# Shaping a minibinder against the PH domain of Beige protein homolog 1

A tryptophan, with its broad aromatic ring, is the landmark of this site on the BEACH-type PH domain of Beige protein homolog 1 from Schizosaccharomyces pombe. The binder facing it is a helical miniprotein of 86 residues. All structures and binding effects described here come from prediction, not measurement.

Target sequence: ESGDSIQDVYNVSRIFGLEATEGILLLGKQYLYLMDNFFLRSDNEIVDVNDNSIIDERDPYLQLLHLQSLSSSGKVRRHISKENNWHWDFIDLSLVLKRFYLLRDVGLELFFKDGRSFLTILSNTKNRDSLYQKLV

Starting binder: MTPRERARQLARQGRFKELEEYRLEVNLQQMDAFANIIRDYLRANKAAGSEEDKDRAAAEFTRRARAFFAEYERTNRLFDELLAQQ

The predicted pose of the binder on its target:
Amino acid sequence: ESGDSIQDVYNVSRIFGLEATEGILLLGKQYLYLMDNFFLRSDNEIVDVNDNSIIDERDPYLQLLHLQSLSSSGKVRRHISKENNWHWDFIDLSLVLKRFYLLRDVGLELFFKDGRSFLTILSNTKNRDSLYQKLV
Amino acid sequence: MTPRERARQLARQGRFKELEEYRLEVNLQQMDAFANIIRDYLRANKAAGSEEDKDRAAAEFTRRARAFFAEYERTNRLFDELLAQQ
Repeated sequence: ESGDSIQDVYNVSRIFGLEATEGILLLGKQYLYLMDNFFLRSDNEIVDVNDNSIIDERDPYLQLLHLQSLSSSGKVRRHISKENNWHWDFIDLSLVLKRFYLLRDVGLELFFKDGRSFLTILSNTKNRDSLYQKLV
Repeated sequence: MTPRERARQLARQGRFKELEEYRLEVNLQQMDAFANIIRDYLRANKAAGSEEDKDRAAAEFTRRARAFFAEYERTNRLFDELLAQQ
């Protein structure tokens, strides 16, 4: 039987208020998956956001804008999902908008047919545009 | 004791604050479990030498993901039901 093969994986941060939660966003053929608290390394290994191996790969912009400094321990606080929205059928995606977030043109806001939305940011505009092209 | 059995036990004992805390703990365990499903897929897909092997990796991912999300939804529904009793 054919499956929902994963076409692309992106490092993203989901924005809620002033908080940013690092995670990975996976594009399947039918579903979009969002998995908080993990990071995709350049060697395609998925590791915890507090793994020491990603210090040099992590987006430094979040630190400069004090999003990472909200963690007083120097560690990224793992997000605990209460409800969740780990996957969405692409048929339910109604609108995708490019956004500036904190002076960078790296944001992507996804709107669903039930009126819900979420905002993500990516590491650079090229990756954001790549994801945008796949969703529209 | 399974997570659902422990959740029911806490609810029967009226320990609803602990039930909420346990739900969060189970959620983190479920995130770790799904991360392993993804890691296995990416490794198998990278190691695949043919389109048949890539199709096999995708099918295995789908099988494991379906099982995972079915259990995830069942567990969340139980927590919702138990916490509605307080």

That tryptophan, target Trp86, initially touches binder Met31 and Phe34 on helix 2, and Phe68, Phe69 and Tyr72 on helix 3. Helix 2 also spans target Ile80 and Ile46, while helix 3 passes the target's N-terminal loop. Each round mutates the running best, and its mutations are carried forward only if the design ranks higher.

## Helix 3 and the target's N-terminal loop

Q: In round 1, what comes of changing Ala59 to Val and Arg74 to Glu on helix 3?

A: The pair ranks higher and becomes the running best. Val59 reaches target Ser2, whereas alanine has no lasting contact. Position 74 has no steady partner either way. The added packing may explain the gain, but the mutations are not tested separately.

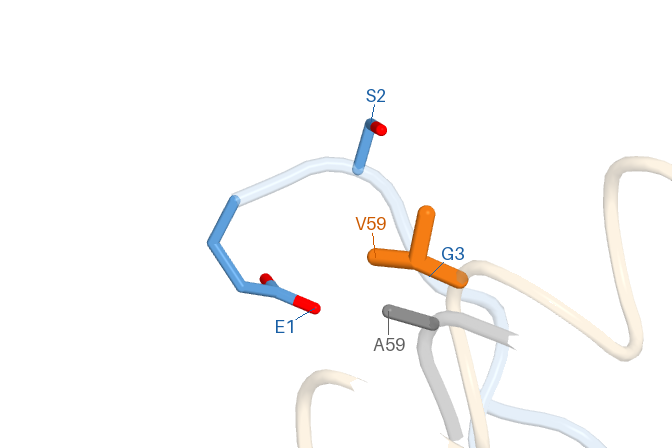
Ala59 to Val beside target Glu1, Ser2 and Gly3, with the old side chain gray, the new one orange and target residues blue. Only one of the repeated predictions is pictured each time, with dashes for its possible hydrogen bonds; the text counts only contacts that most of the models share.

Q: How does Ala58 to Asn fare in round 2?

A: It is strongly disfavored by the calculation, so alanine stays. Ala58 fits against target Gly3 and Ser5, while asparagine keeps only Ser5. Contacts also shift far away on helix 2, suggesting that the larger, polar side chain displaces the binder.

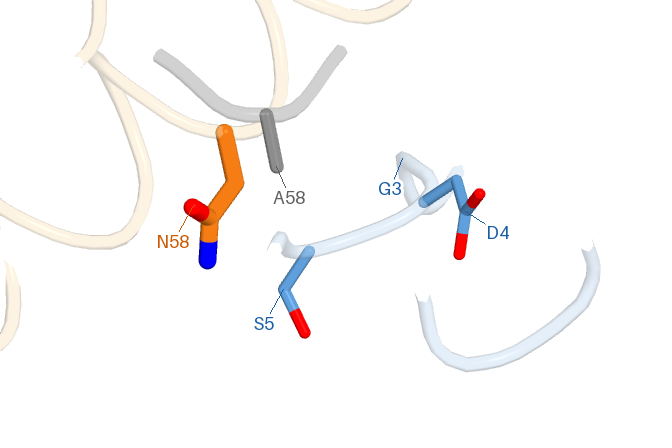
Ala58 to Asn beside target Gly3, Asp4 and Ser5.

Q: What does Asp55 to Glu do in round 3?

A: It is expected to help and is kept. Aspartate makes no steady contact, but glutamate, with the same charge and an extra methylene, hydrogen bonds to the backbone of target Gly3. The benefit may come from engaging this loop at all, rather than from that particular bond.

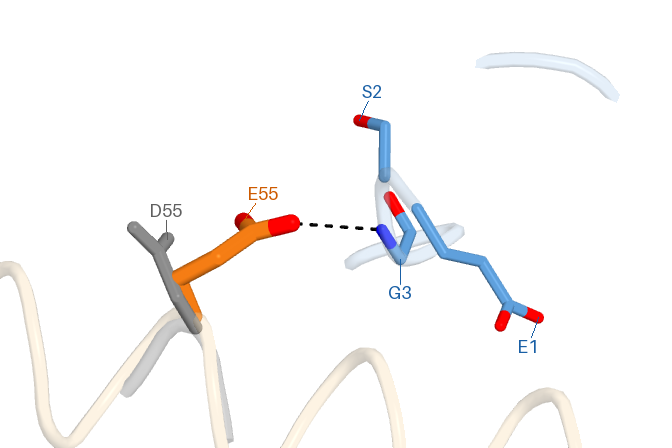
Asp55 to Glu near target Glu1, Ser2 and Gly3.

Q: Round 4 combines Val59 to Glu with Thr62 to Ser. What follows?

A: The design ranks lower and is set aside. Position 59 still touches target Ser2, and position 62 still bonds to the backbone of target Asp4. Added negative charge near an acidic loop, or the loss of threonine's methyl group, could be responsible.

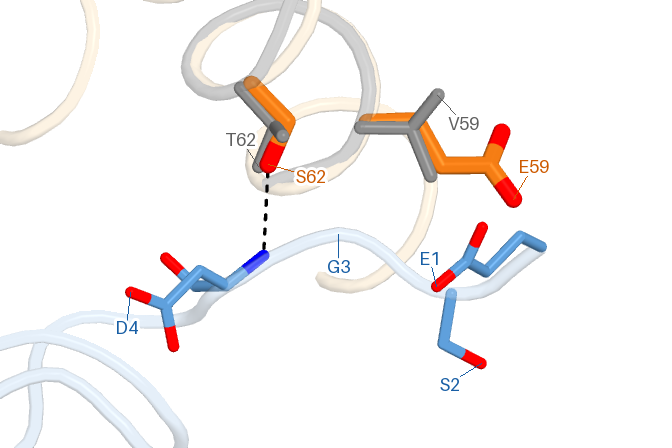
Val59 to Glu and Thr62 to Ser along target Glu1 through Asp4.

Q: What about Val59 to Arg in round 5?

A: This is expected to hurt, and valine remains. Arginine lies against target Ser2 just as valine does, gaining no salt bridge. Taken with the glutamate result, this suggests that long, charged side chains of either sign suit the spot poorly.

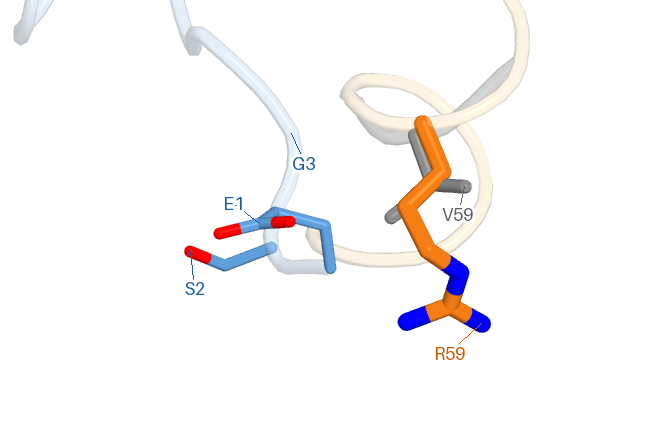
Val59 to Arg near target Glu1, Ser2 and Gly3.

## Around target Ile80 and Trp86

Q: Round 6 changes Asn27 to Leu on helix 2. How does it compare?

A: It ranks about level with the running best and is not adopted. Leucine rests on target Ile80, as asparagine does, but binder Leu24 loses its contact there. One hydrophobic contact may simply be replacing another.

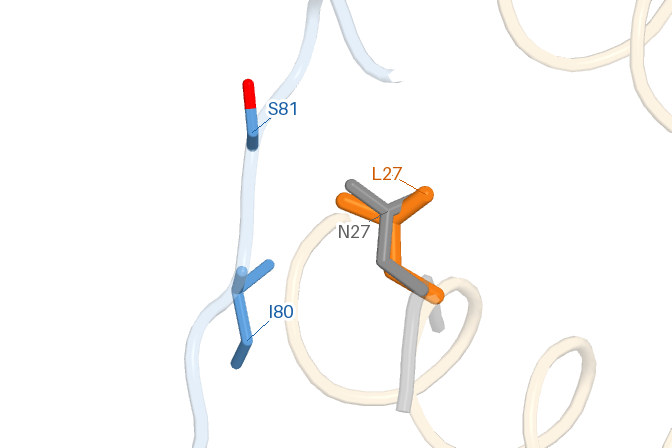
Asn27 to Leu beside target Ile80 and Ser81.

Q: What happens with Asn27 to Ser and Phe79 to Leu in round 7?

A: The pair is predicted to be advantageous, and both are carried forward. The smaller serine preserves the contact with target Ile80, and position 79 on helix 3 has no stable target contact before or after. The contacts do not explain the gain.

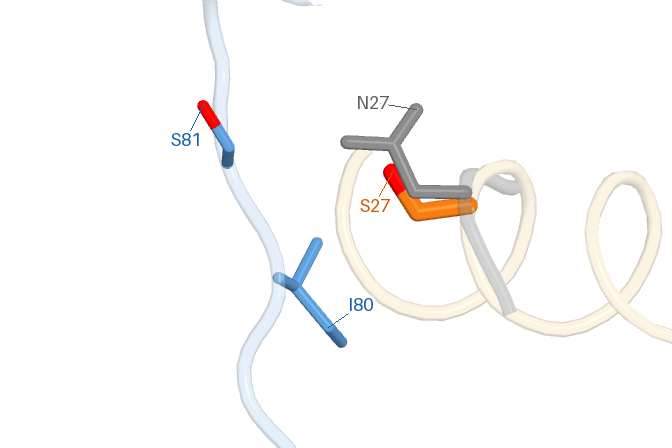
Asn27 to Ser beside target Ile80 and Ser81.

Q: Round 8 pairs Val59 to Glu with Tyr72 to Met. What is the result?

A: The calculation disfavors it, and neither is kept. Tyr72 hydrogen bonds to target Trp86 and the backbone of target Asn84. Methionine still touches the tryptophan but loses those bonds, a plausible cost. Position 59 only grazes the N-terminal loop either way, though it may share the blame.

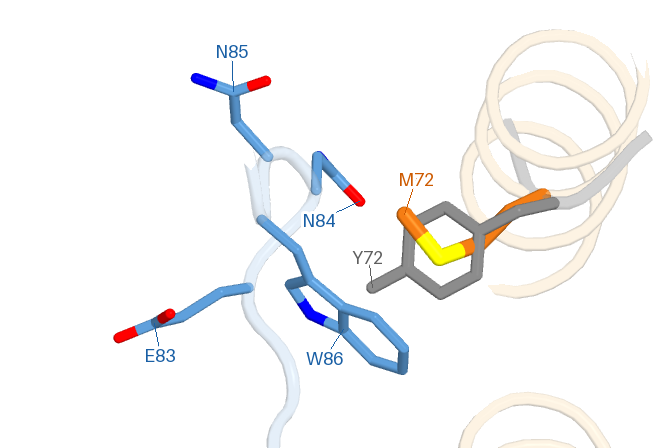
Tyr72 to Met near target Glu83, Asn84, Asn85 and Trp86.

Q: How does Phe69 to His, on helix 3, do in round 9?

A: It ranks lower, so phenylalanine stays. Both rings contact target Tyr33, Trp86 and His87, and histidine adds a hydrogen bond to the last of these. That bond may not repay the cost of moving a polar ring out of water and into an aromatic patch.

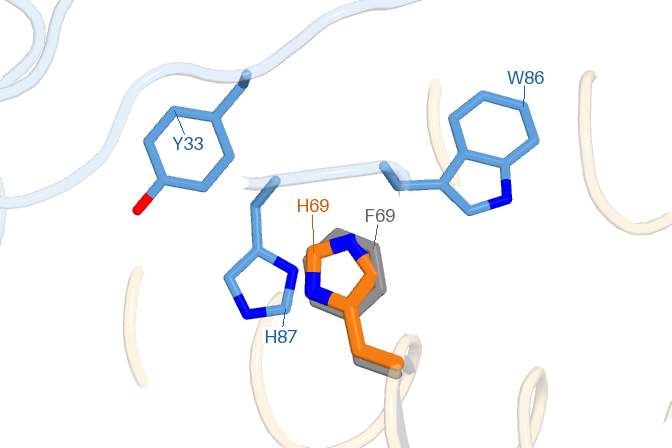
Phe69 to His among target Tyr33, Trp86 and His87.

Q: What do Leu24 to Val and Ala35 to Glu, both on helix 2, bring in round 10?

A: They are predicted to be very damaging and are dropped. In the running best, Leu24 meets target Ile80, and Ala35 sits against target Met35 and Phe38. The variant cannot be placed reliably, so its contacts are unknown. A charge on that hydrophobic surface is a reasonable suspect, though shortening Leu24 could also matter.

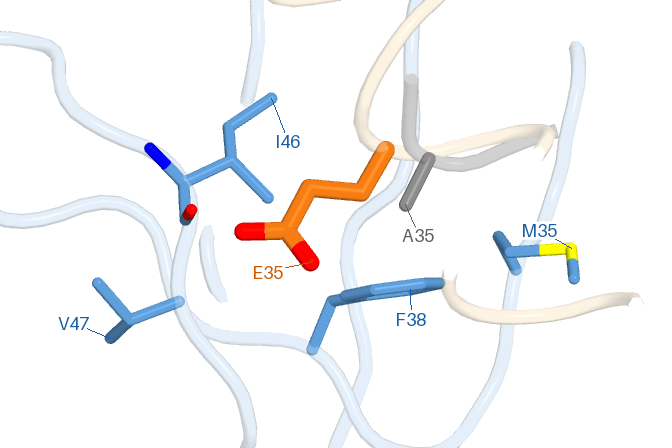
Ala35 to Glu with target Met35, Phe38, Ile46 and Val47.

Q: Where does Gln30 to Tyr leave the design in round 11?

A: Its rank is essentially unchanged, and glutamine stays. Tyrosine leans on target Trp86, which glutamine only brushes. However, binder Phe34 loses that same partner, and binder Leu24 and Met31 leave target Ile80, perhaps cancelling any benefit.

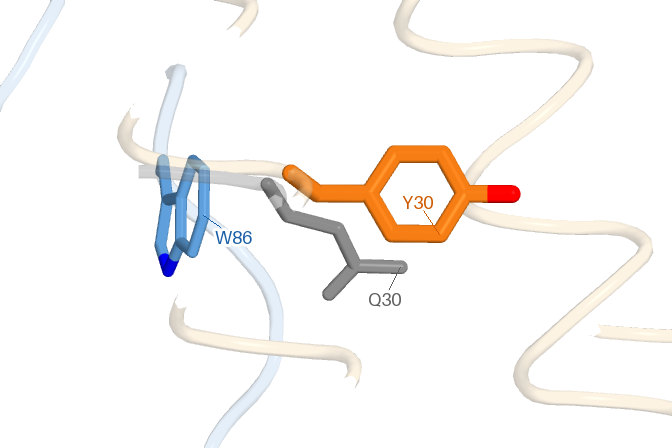
Gln30 to Tyr beside target Trp86.

Q: Round 12 introduces Met31 to Tyr and Phe34 to Tyr. How do they fare?

A: Together they are expected to hurt, and both are discarded. The old packing partners remain, while Tyr31 adds hydrogen bonds to target Asp36 and Asn37, and Tyr34 to the backbone of target Trp86. Yet binder Leu24, Arg39 and Tyr72 lose contacts, so the added bulk may disturb the wider fit.

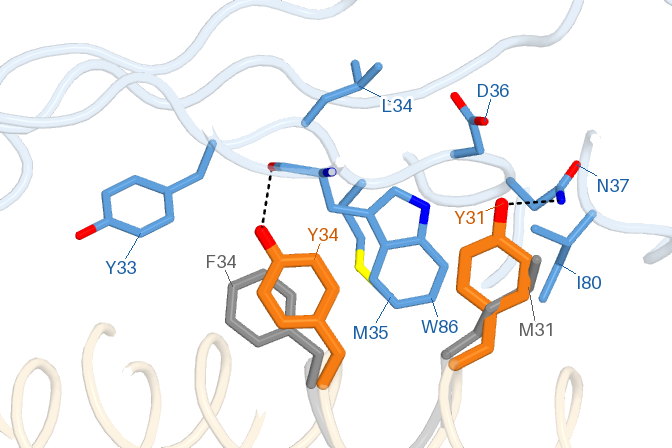
Met31 to Tyr and Phe34 to Tyr with target residues including Met35, Asp36, Asn37, Ile80 and Trp86.

## Along helix 2 and the edges of the site

Q: What is the effect of Ile38 to Val in round 13?

A: It is favored by the calculation and joins the running best. Isoleucine touches target Leu26, Met35 and Ile46, while valine gives up Leu26. A slightly smaller hydrophobic group may settle more easily on these strands, although the contacts alone do not show why.

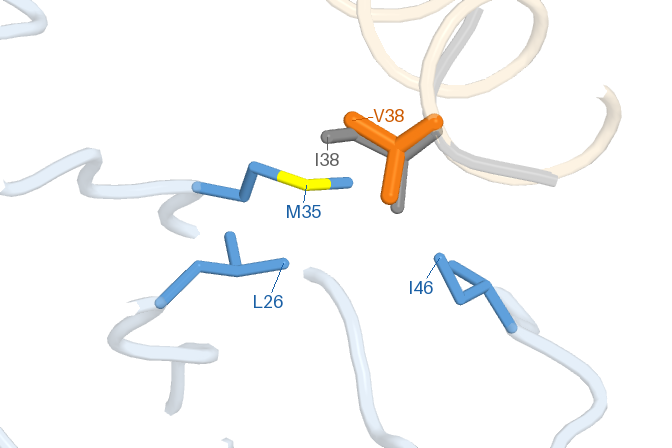
Ile38 to Val against target Leu26, Met35 and Ile46.

Q: How do Leu24 to Ile and Glu55 to Thr compare in round 14?

A: They are predicted to be tolerated, with no clear gain, and are not retained. Position 24 moves from target Ile80 to target Arg78. Thr55 keeps the contact with target Ser2 but lacks the bond to target Gly3, which suggests that bond is dispensable.

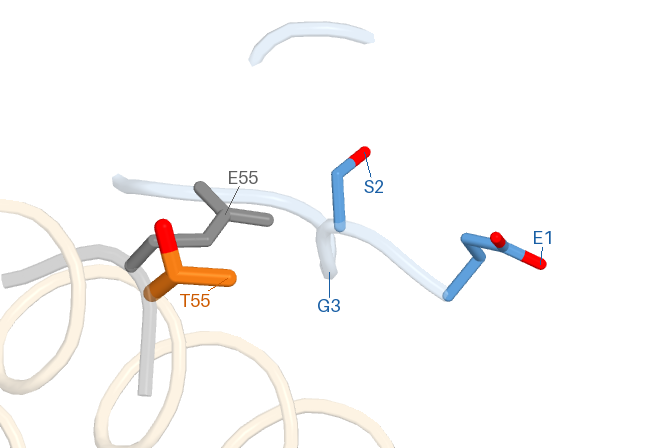
Glu55 to Thr near target Glu1, Ser2 and Gly3.

Q: Round 15 changes Arg43 to Leu. What happens?

A: The design ranks higher and becomes the running best. Arginine's salt bridge to target Glu45 disappears, and leucine finds no steady partner. Elsewhere, binder Met31 trades target Trp86 for Asn37 and Asn84, and binder Val38 trades target Met35 for Leu26. The salt bridge may be worth less than this repacking.

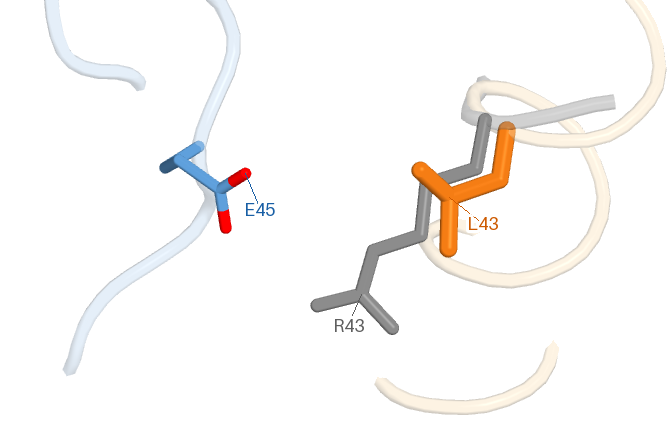
Arg43 to Leu near target Glu45.

Q: What comes of Leu24 to Glu in round 16?

A: It ranks far lower, so leucine stays. Glutamate still touches target Ile80, but binder Met31 no longer does. A carboxylate is probably a poor partner for that hydrophobic side chain, even though the contact persists.

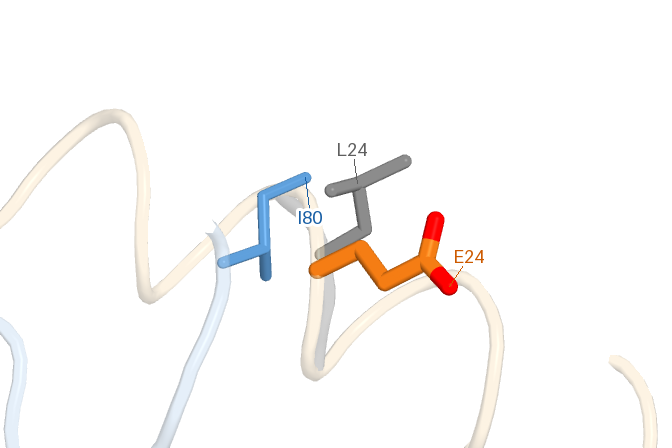
Leu24 to Glu beside target Ile80.

Q: How does Met31 to Ile fare in round 17?

A: The calculation finds it about neutral, and methionine is retained. Methionine contacts target Asn37, Ile80 and Asn84, whereas isoleucine contacts target Phe38 and Asn84. The position seems able to accommodate either aliphatic shape.

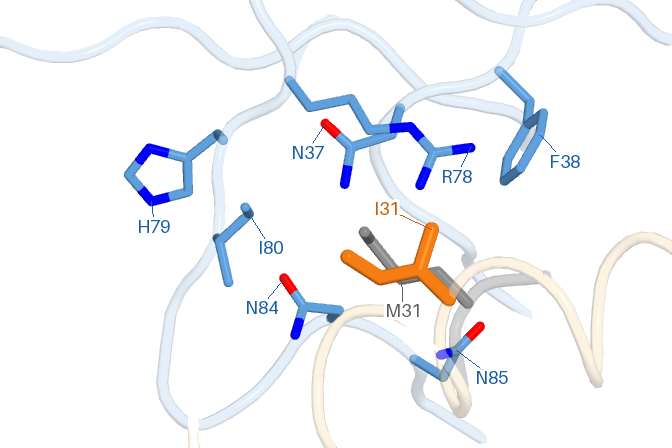
Met31 to Ile with target residues including Asn37, Phe38, Ile80 and Asn84.

Q: Round 18 joins Met31 to His with Val59 to Ile. What is the outcome?

A: The pair is heavily disfavored by the calculation and left behind. No dependable bound arrangement emerges, so the fate of Met31's contacts, and of Val59's with target Ser2, is unknown. A polar ring at 31 or extra bulk at 59 could be the cause.

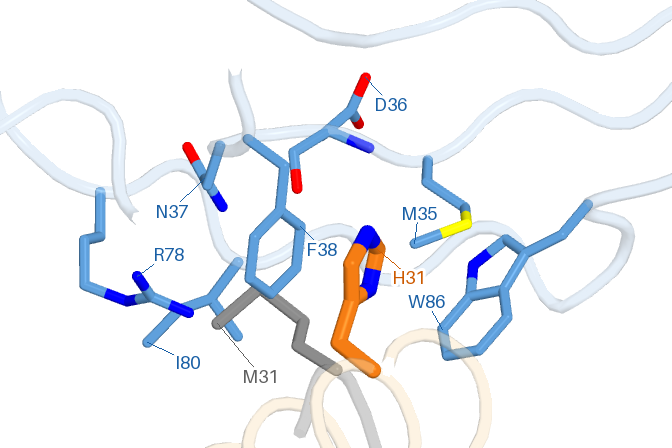
Met31 to His with target residues including Met35, Asn37, Phe38, Ile80 and Trp86.

Q: What does Arg39 to Leu do in round 19?

A: It is predicted to be highly damaging, and arginine stays. Leucine still touches target Ile46 but loses the hydrogen bond to its backbone. Binder Leu24, Leu28 and Met31 also slip off target Ile80, suggesting that Arg39 holds helix 2 in register.

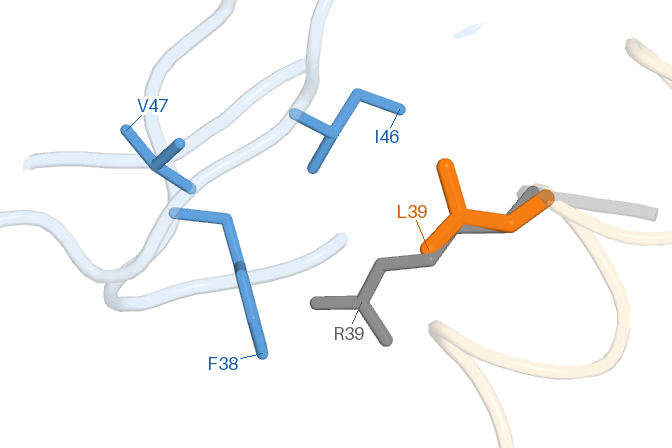
Arg39 to Leu beside target Phe38, Ile46 and Val47.

## The whole interface

The overall best is the design from round 15, which ranks far above the start and has a confidently predicted interface. It carries Asn27 to Ser, Ile38 to Val, Arg43 to Leu, Asp55 to Glu, Ala59 to Val, Arg74 to Glu and Phe79 to Leu.

Final binder: MTPRERARQLARQGRFKELEEYRLEVSLQQMDAFANIVRDYLLANKAAGSEEDKERAAVEFTRRARAFFAEYEETNRLLDELLAQQ

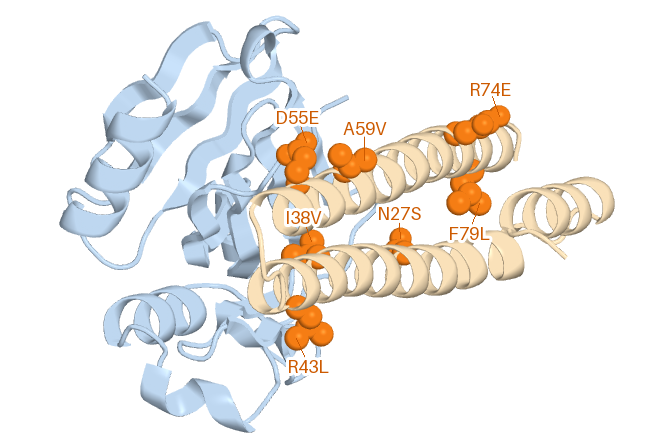
The final complex, with the target pale blue, the binder pale orange and side chains that differ from the start as orange spheres.

On helix 2, the predictions favor hydrophobic side chains of modest size: Leu24, Leu28 and Met31 around target Ile80, Ala35 on target Phe38, and Val38 and Leu42 on target Ile46. They favor arginine at 39, where it bonds to the target backbone, but leucine over the salt-bridging arginine at 43.

On helix 3, they favor a small Ala58 and a compact Val59 against the target's N-terminal loop, with Glu55 and Thr62 reaching its backbone. Binder Phe69 covers target Trp86 and His87, and binder Tyr72 bonds to the backbone of target Asn84 and Asn85. Binder Phe34, Tyr41, Phe61 and Phe68 complete the modelled aromatic packing, though none is tested alone.

The predictions argue against enlarging Ala58 to asparagine, placing glutamate at 24 or a long charged residue at 59, making the ring at 69 polar, and giving up Arg39's backbone bond. Charge at 35 and polar rings at 31 also look unfavorable, but only on evidence from paired mutations. Overall, they favor a close fit with well-placed backbone hydrogen bonds over simply adding polar contacts.